The target is an acylphosphatase from Bacillota, a small enzyme that hydrolyzes acyl phosphates. The site combines a helix face, neighboring strands and several loops, and it presents exposed aromatic rings alongside basic side chains.

Target sequence: MIRERLIISGNISEGGIRYFVQMKSSTLSLSGYVKRGLEGDIIVEAQGEKENIDKLKEKLKIGNGFFKVSEIKAEKIDIVSGEKFFAIK

The binder is an antibody Fv, which starts as: VH: QVQLVQSGAEVKKPGSSVKVSCKASGYTFTDLFIHWVRQAPGQGLEWMGEINPEDGVTDYNQRFKGRVTITADESTSTAYMELSSLRSEDTAVYYCARPYSVQSIYLAIWGQGTLVTVSS VL: DIVMTQTPLSLSVTPGQPASISCRSSQSLGPFEDGKVLHWYLQKPGQSPQLLIYEASNRESGVPDRFSGSGSGTDFTLKISRVEAEDVGVYYCMQAGFDKYTFGQGTKLEIK

Folding the sequences together gives this model.
Amino acid sequence: MIRERLIISGNISEGGIRYFVQMKSSTLSLSGYVKRGLEGDIIVEAQGEKENIDKLKEKLKIGNGFFKVSEIKAEKIDIVSGEKFFAIK
Amino acid sequence: QVQLVQSGAEVKKPGSSVKVSCKASGYTFTDLFIHWVRQAPGQGLEWMGEINPEDGVTDYNQRFKGRVTITADESTSTAYMELSSLRSEDTAVYYCARPYSVQSIYLAIWGQGTLVTVSS
Amino acid sequence: DIVMTQTPLSLSVTPGQPASISCRSSQSLGPFEDGKVLHWYLQKPGQSPQLLIYEASNRESGVPDRFSGSGSGTDFTLKISRVEAEDVGVYYCMQAGFDKYTFGQGTKLEIK
């Protein structure tokens, strides 16, 4: 059980990346959130098994055919107790 | 009871602006997006944009590029939609709406609508 | 831009008869678990839109079981097994998967 913050950049302003992340994270039993940052980047905090966070990163690199990720910066951060859902903020 | 209550009808001249309010109650205002949707007389629904009230980040329908501004005031639990450079084709009922939950993307709760009439 | 196309645009139905409304998207919704981003709304005369069916096939609370939704990919259908007078209004499909929400043109249902 770990938590990572992901900073995602690329051609991501359209194409449904926020819903894609929420859907994939929920399937991977991850909690946390996805949001659009003030500079147009996408911010994800994902909590769960490290293997499943790594799978989420791989799914993001593949995309859904409509957005394109160019870079993911990842940082390990403190766990949030009692978090049950993956939200879109 | 969750409610979205909008400001009253407005009559505007071409070239002016209108600012419609949407007061939220019955839930934590900053938890959920507020969306704006309009409907011209006899026409269908058109999504205008959204705001996250927690951080003020917006996303807009490109058709309104540069004319629409959506804001939120946490202290009054009120979202606003301002449409500038009004034209007669902007005559419409303007709705605010919110999703069901932090996990949903469908618009479950709607305000009562605000008629904006643009005429000379 | 994702275009949602409804057919027919208008229905006139005798009470007790079935009705069927089609919604077609210009792009497949498959990337979003088919249907999970496709929703149906009813706008009764003089009222705000109300959620009817969410995620293609789930009835909102209080919606009668004579309403059903189905579909996948680009093609989605709303069915009313027996139309009643209270069903009059305009039906809209909506997609919410591509960061920009788009509605179909609407289908007006009237009683004959």

All structures here are computed, and the effect of each mutation is judged from a model's assessment of the interface, not from measurement. Numbering is sequential along each chain and follows no antibody scheme. Binder residues are labeled heavy or light, and all others belong to the target.

At the start, heavy Glu50 and heavy Asp55 in CDR-H2 form salt bridges with Arg18 and Lys35, respectively. CDR-H3 makes a backbone hydrogen bond with Ile88, while CDR-L1 covers Tyr19, Met23 and Phe66. In CDR-L3, light Asp99 pairs with Arg18 and Arg36. Each variant is compared with the working design, meaning the best one so far.

The first variant puts methionine in place of light Lys36 in CDR-L1 and valine in place of light Gly97 in CDR-L3, and it is predicted to be strongly deleterious. The lysine only grazes Tyr19, and the methionine finds no consistent partner. The glycine sits lightly against Gly15 and Gly16, whereas the valine presses on Tyr19. Nearby light chain contacts with Glu14, Gly16 and Met23 disappear. A branched side chain may crowd this close approach, but the two mutations cannot be judged separately.

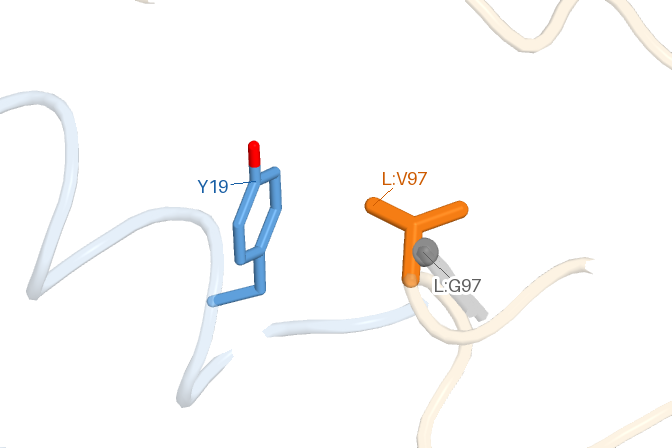
Valine in place of light Gly97 beside Tyr19, with the old side chain gray, the new one orange and the target's residues blue. Dashes in these pictures mark polar contacts in a single prediction; the text counts only contacts that most of the models share.

Glutamine in place of heavy Asp55 in CDR-H2 is predicted to be strongly deleterious. The glutamine still touches Lys35, but its neutral amide cannot keep the salt bridge, and light Asp99 also loses contact with Glu14. This suggests that the position needs a negative charge, with polarity alone falling short.

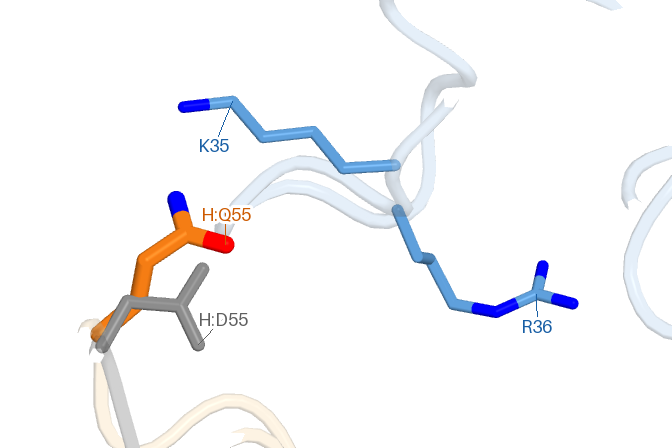
Glutamine in place of heavy Asp55, shown with Lys35 and Arg36.

With leucine in place of heavy Ile105 in CDR-H3, the predicted effect is neutral. Both isomers rest against Tyr19, and leucine also reaches Ile88. Either hydrophobic shape seems able to cover the ring, and the added contact brings no clear advantage, so isoleucine stays.

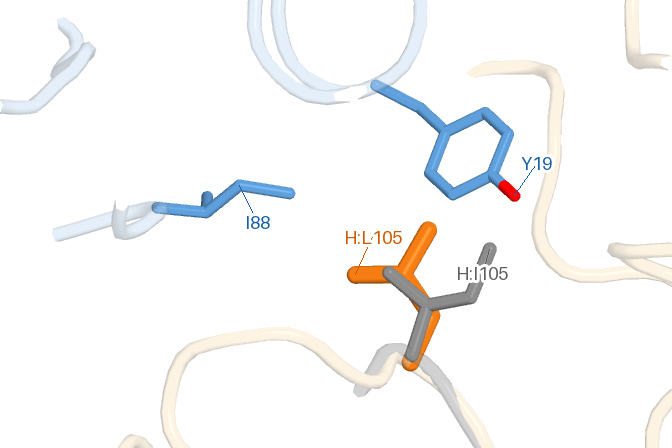
Leucine in place of heavy Ile105, shown with Tyr19 and Ile88.

Combining leucine in place of heavy Phe33 in CDR-H1 with tyrosine in place of light Asp99 in CDR-L3 is predicted to be deleterious. The leucine keeps the phenylalanine's contact with Lys89 but not with Ile88. The tyrosine lies against Gly15 and Phe66, giving up the aspartate's salt bridges to Arg18 and Arg36 and its hydrogen bond to the Gly16 backbone. The pose shifts, with heavy Asp59 now pairing with Arg18 and heavy Asp55 leaving Lys35. Losing the light chain carboxylate is a plausible cause, although neither mutation is tested alone.

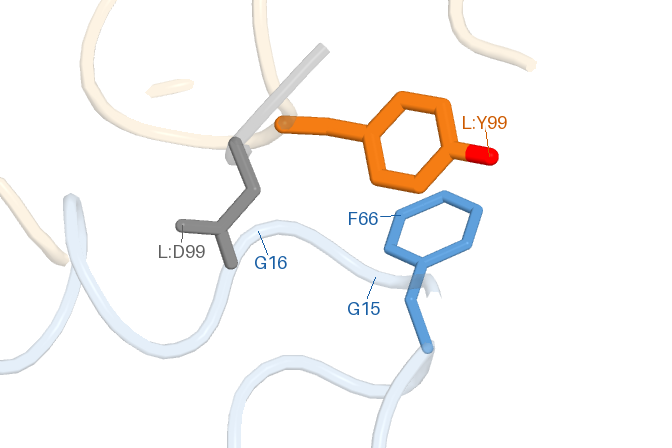
Tyrosine in place of light Asp99 near Gly15, Gly16 and Phe66, with the old binder laid onto the new pose.

Proline in place of light Lys100 in CDR-L3 is predicted to be strongly deleterious. The lysine lies against Glu14, but with proline the complex cannot be placed reliably, so there are no new contacts to interpret. Proline restricts the backbone and removes its amide hydrogen, which could distort the loop right beside light Asp99.

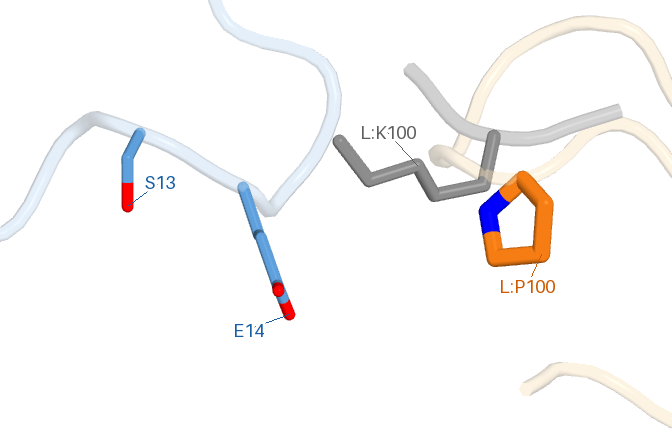
Proline in place of light Lys100, shown with Ser13 and Glu14.

For tyrosine in place of heavy Asp55, the prediction is a deleterious effect. The ring touches Lys35 and Lys89, but the salt bridge is gone, heavy Val57 leaves Arg36 and Leu38, and light Lys100 leaves Glu14. Packing against the two target lysines may partly offset the missing charge, which would explain a smaller penalty than with glutamine.

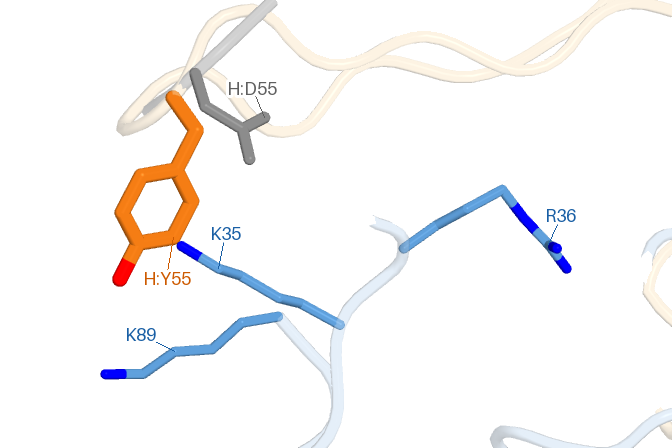
Tyrosine in place of heavy Asp55, shown with Lys35, Arg36 and Lys89.

Aspartate in place of heavy Asn52 in CDR-H2 is predicted to be strongly deleterious. The asparagine rests against Lys89, so an acid might look like a good match, yet the variant yields no trustworthy pose and contacts cannot explain the result. Perhaps the amide helps shape the loop, or another charge is poorly tolerated among its existing acids.

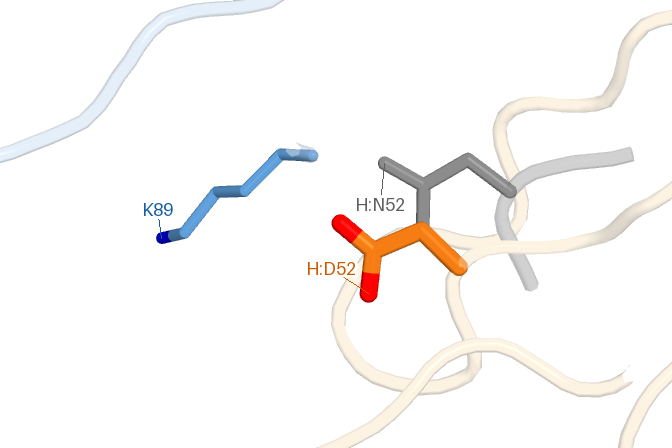
Aspartate in place of heavy Asn52, shown with Lys89.

A variant with tyrosine in place of heavy Asp59 in CDR-H2 and glutamate in place of heavy Val102 in CDR-H3 is predicted to be beneficial. The aspartate hardly reaches Arg18 and Arg36, whereas the tyrosine lies against Arg36 and hydrogen bonds to the Ser13 backbone. The glutamate keeps the valine's backbone bond to Ile88 but drops its contact with Ala87. Some packing on Gly15, Leu38 and Lys89 is lost elsewhere. The tyrosine's longer reach is an appealing explanation, though this comparison supports only the pair. Both mutations enter the working design.

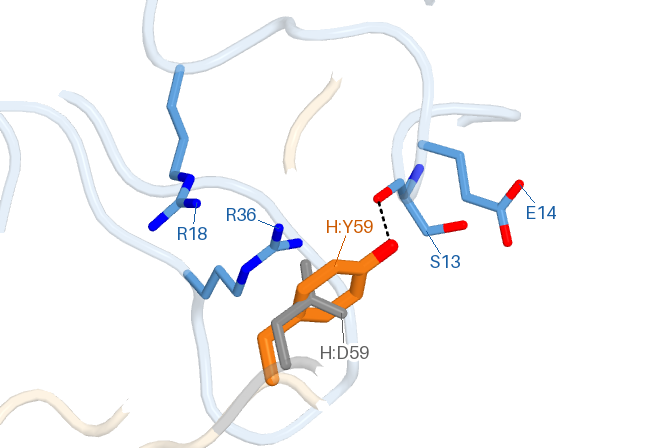
Tyrosine in place of heavy Asp59, shown with Ser13, Glu14, Arg18 and Arg36.

Threonine in place of heavy Ile105 is predicted to be deleterious. It still touches Tyr19, and heavy Val57 even regains Leu38, so the contacts alone do not account for the drop. Since leucine is tolerated, the likely reading is that a smaller, more polar side chain covers the ring less well.

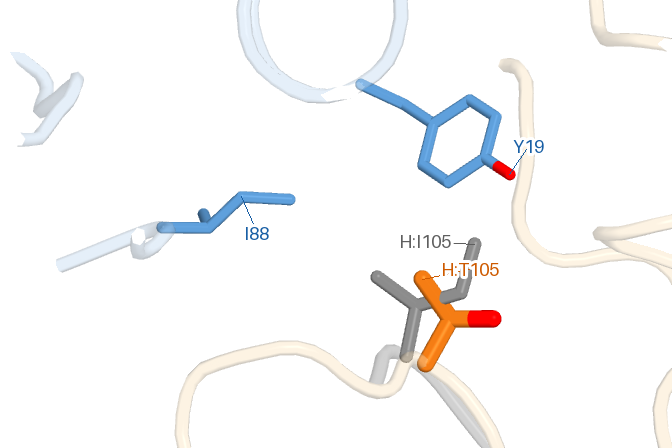
Threonine in place of heavy Ile105, shown with Tyr19 and Ile88.

Putting methionine in place of heavy Glu102 has a neutral predicted effect. The methionine adds packing against Phe85 and Ala87, while the bond to Ile88 persists, as it does with valine and glutamate. This position appears to work mainly through its backbone, and the working design keeps glutamate.

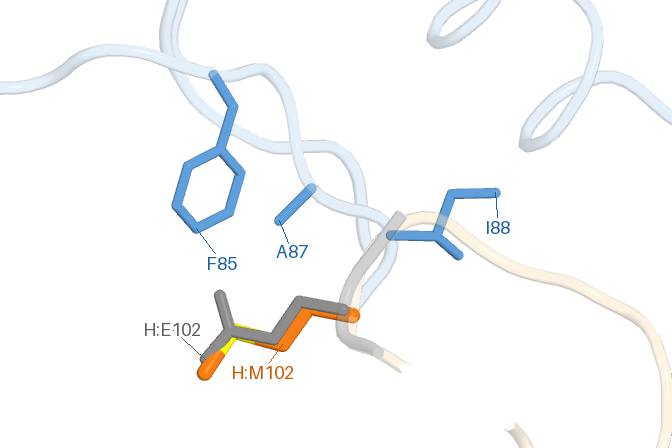
Methionine in place of heavy Glu102, shown with Phe85, Ala87 and Ile88.

Serine in place of light Lys100 is predicted to be neutral. In the working design the lysine only brushes Glu14, and the serine has no lasting target contact. A close approach between the like charges of light Asp1 and Glu14 also disappears. The lysine is retained but seems dispensable, which points to a backbone explanation for the proline result.

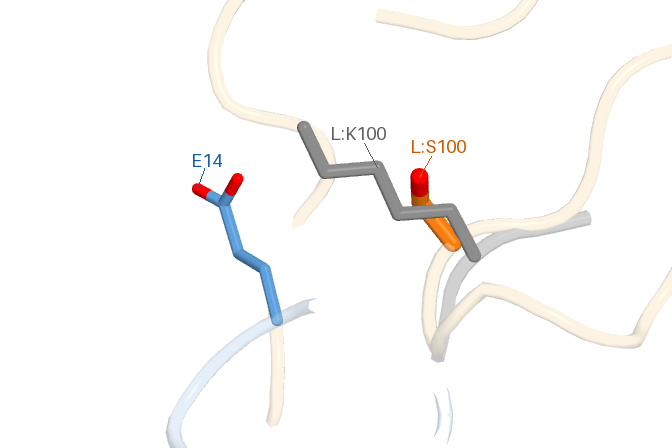
Serine in place of light Lys100, shown with Glu14.

Together, aspartate in place of heavy Tyr59 and proline in place of light Lys100 are predicted to be strongly deleterious. The aspartate forms a salt bridge with Arg18 but gives up the tyrosine's hold on Ser13 and Arg36. The proline loses the lysine's faint touch on Glu14, light Asp99 loses a hydrogen bond to the Gly15 backbone, and CDR-L1 contacts rearrange. This fits proline disturbing CDR-L3, though removing the tyrosine may contribute too.

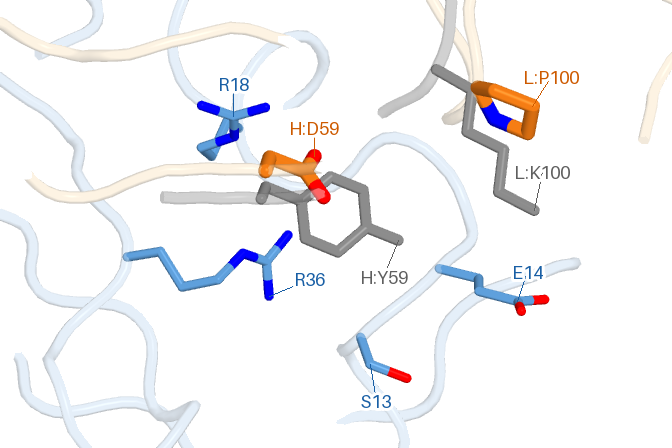
Aspartate in place of heavy Tyr59 and proline in place of light Lys100, shown with Ser13, Glu14, Arg18 and Arg36.

Serine in place of light Ala96 in CDR-L3 is predicted to be beneficial. Neither residue touches the target consistently, so the effect is probably indirect. Light Phe32 gains contact with Phe66, light Phe98 returns to Gly15, and light Asp1 no longer sits close to Glu14. The hydroxyl may help settle the loops that present those rings. The serine is carried forward.

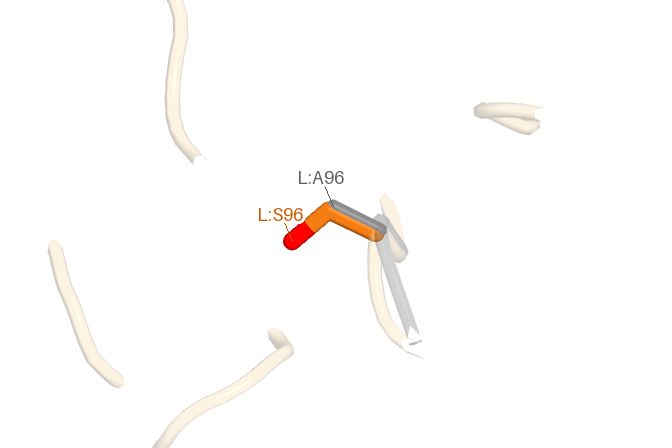
Serine in place of light Ala96, with no target residue close enough to be drawn.

With aspartate in place of light Glu33 in CDR-L1, the prediction is neutral. Both acids lie against Met23. Light Asp99 gains a hydrogen bond to the Glu14 backbone, while light Phe32 loses contact with Gly16. The difference in length seems to matter little here, and glutamate stays.

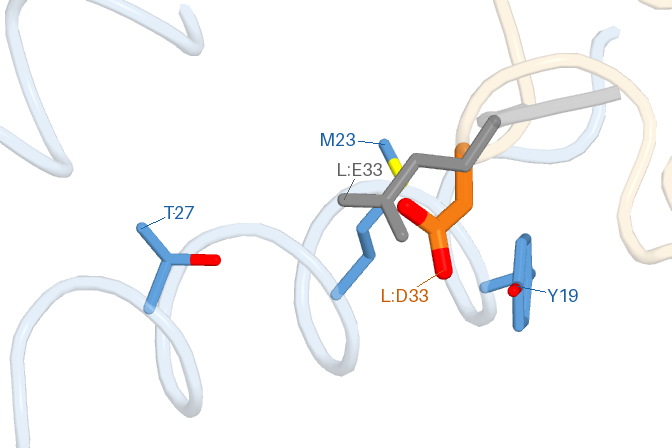
Aspartate in place of light Glu33, shown with Tyr19, Met23 and Thr27.

Valine in place of heavy Phe33 in CDR-H1 is predicted to be beneficial. The valine keeps the contact with Lys89 and gives up Ile88, which heavy Ile105 now reaches. Heavy Glu54 gains a salt bridge with Lys89, and heavy Val57 settles against Arg36. Removing the bulky ring plausibly lets the neighboring loops fit more closely, and the valine is kept.

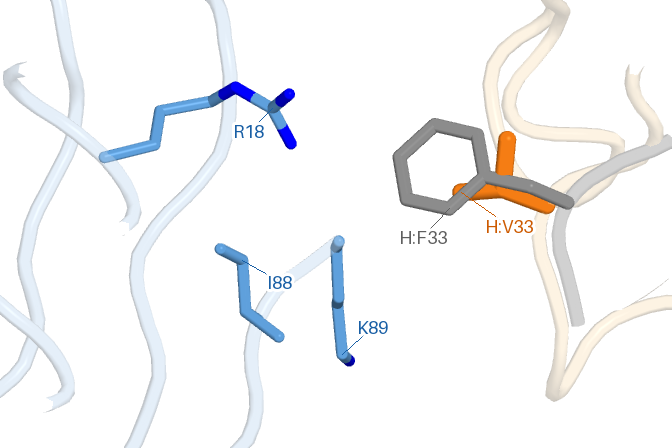
Valine in place of heavy Phe33, shown with Arg18, Ile88 and Lys89.

The best design overall therefore carries heavy Val33, heavy Tyr59, heavy Glu102 and light Ser96. It is predicted to be far better than the start, and its interface is modelled with confidence.

Its sequence is: VH: QVQLVQSGAEVKKPGSSVKVSCKASGYTFTDLVIHWVRQAPGQGLEWMGEINPEDGVTYYNQRFKGRVTITADESTSTAYMELSSLRSEDTAVYYCARPYSEQSIYLAIWGQGTLVTVSS VL: DIVMTQTPLSLSVTPGQPASISCRSSQSLGPFEDGKVLHWYLQKPGQSPQLLIYEASNRESGVPDRFSGSGSGTDFTLKISRVEAEDVGVYYCMQSGFDKYTFGQGTKLEIK

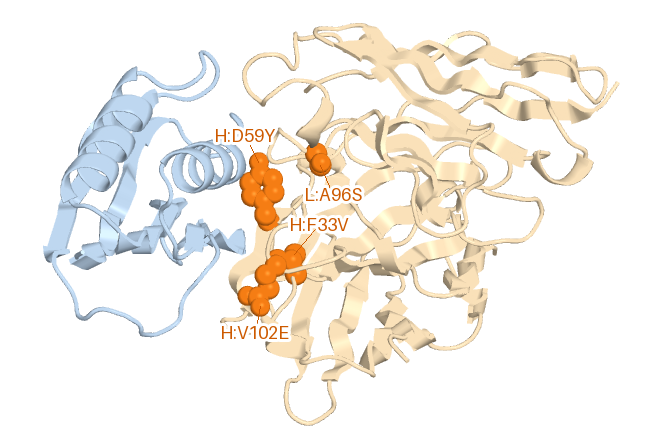
The whole final complex, with the target pale blue, the binder pale orange and the side chains that differ from the start as orange spheres.

Against this target, the predictions favor well-placed acids facing the basic residues: heavy Asp55 for Lys35, heavy Glu54 for Lys89, and heavy Glu50 and light Asp99 for Arg18 and Arg36. The best model also covers Tyr19 and Phe66 with hydrophobic side chains, including light Phe32, light Phe98 and heavy Ile105, where leucine does about as well. A compact valine is favored over phenylalanine at heavy 33, and serine over alanine at light 96. Tyrosine at heavy 59 appears to suit Ser13 and Arg36, while heavy 102 accepts different side chains that keep the backbone bond to Ile88.

The predictions disfavor removing the charge at heavy 55, aspartate at heavy 52, threonine at heavy 105 and proline at light 100. Added bulk at light 97 and loss of the acid at light 99 also look risky, although that evidence comes only from paired mutations.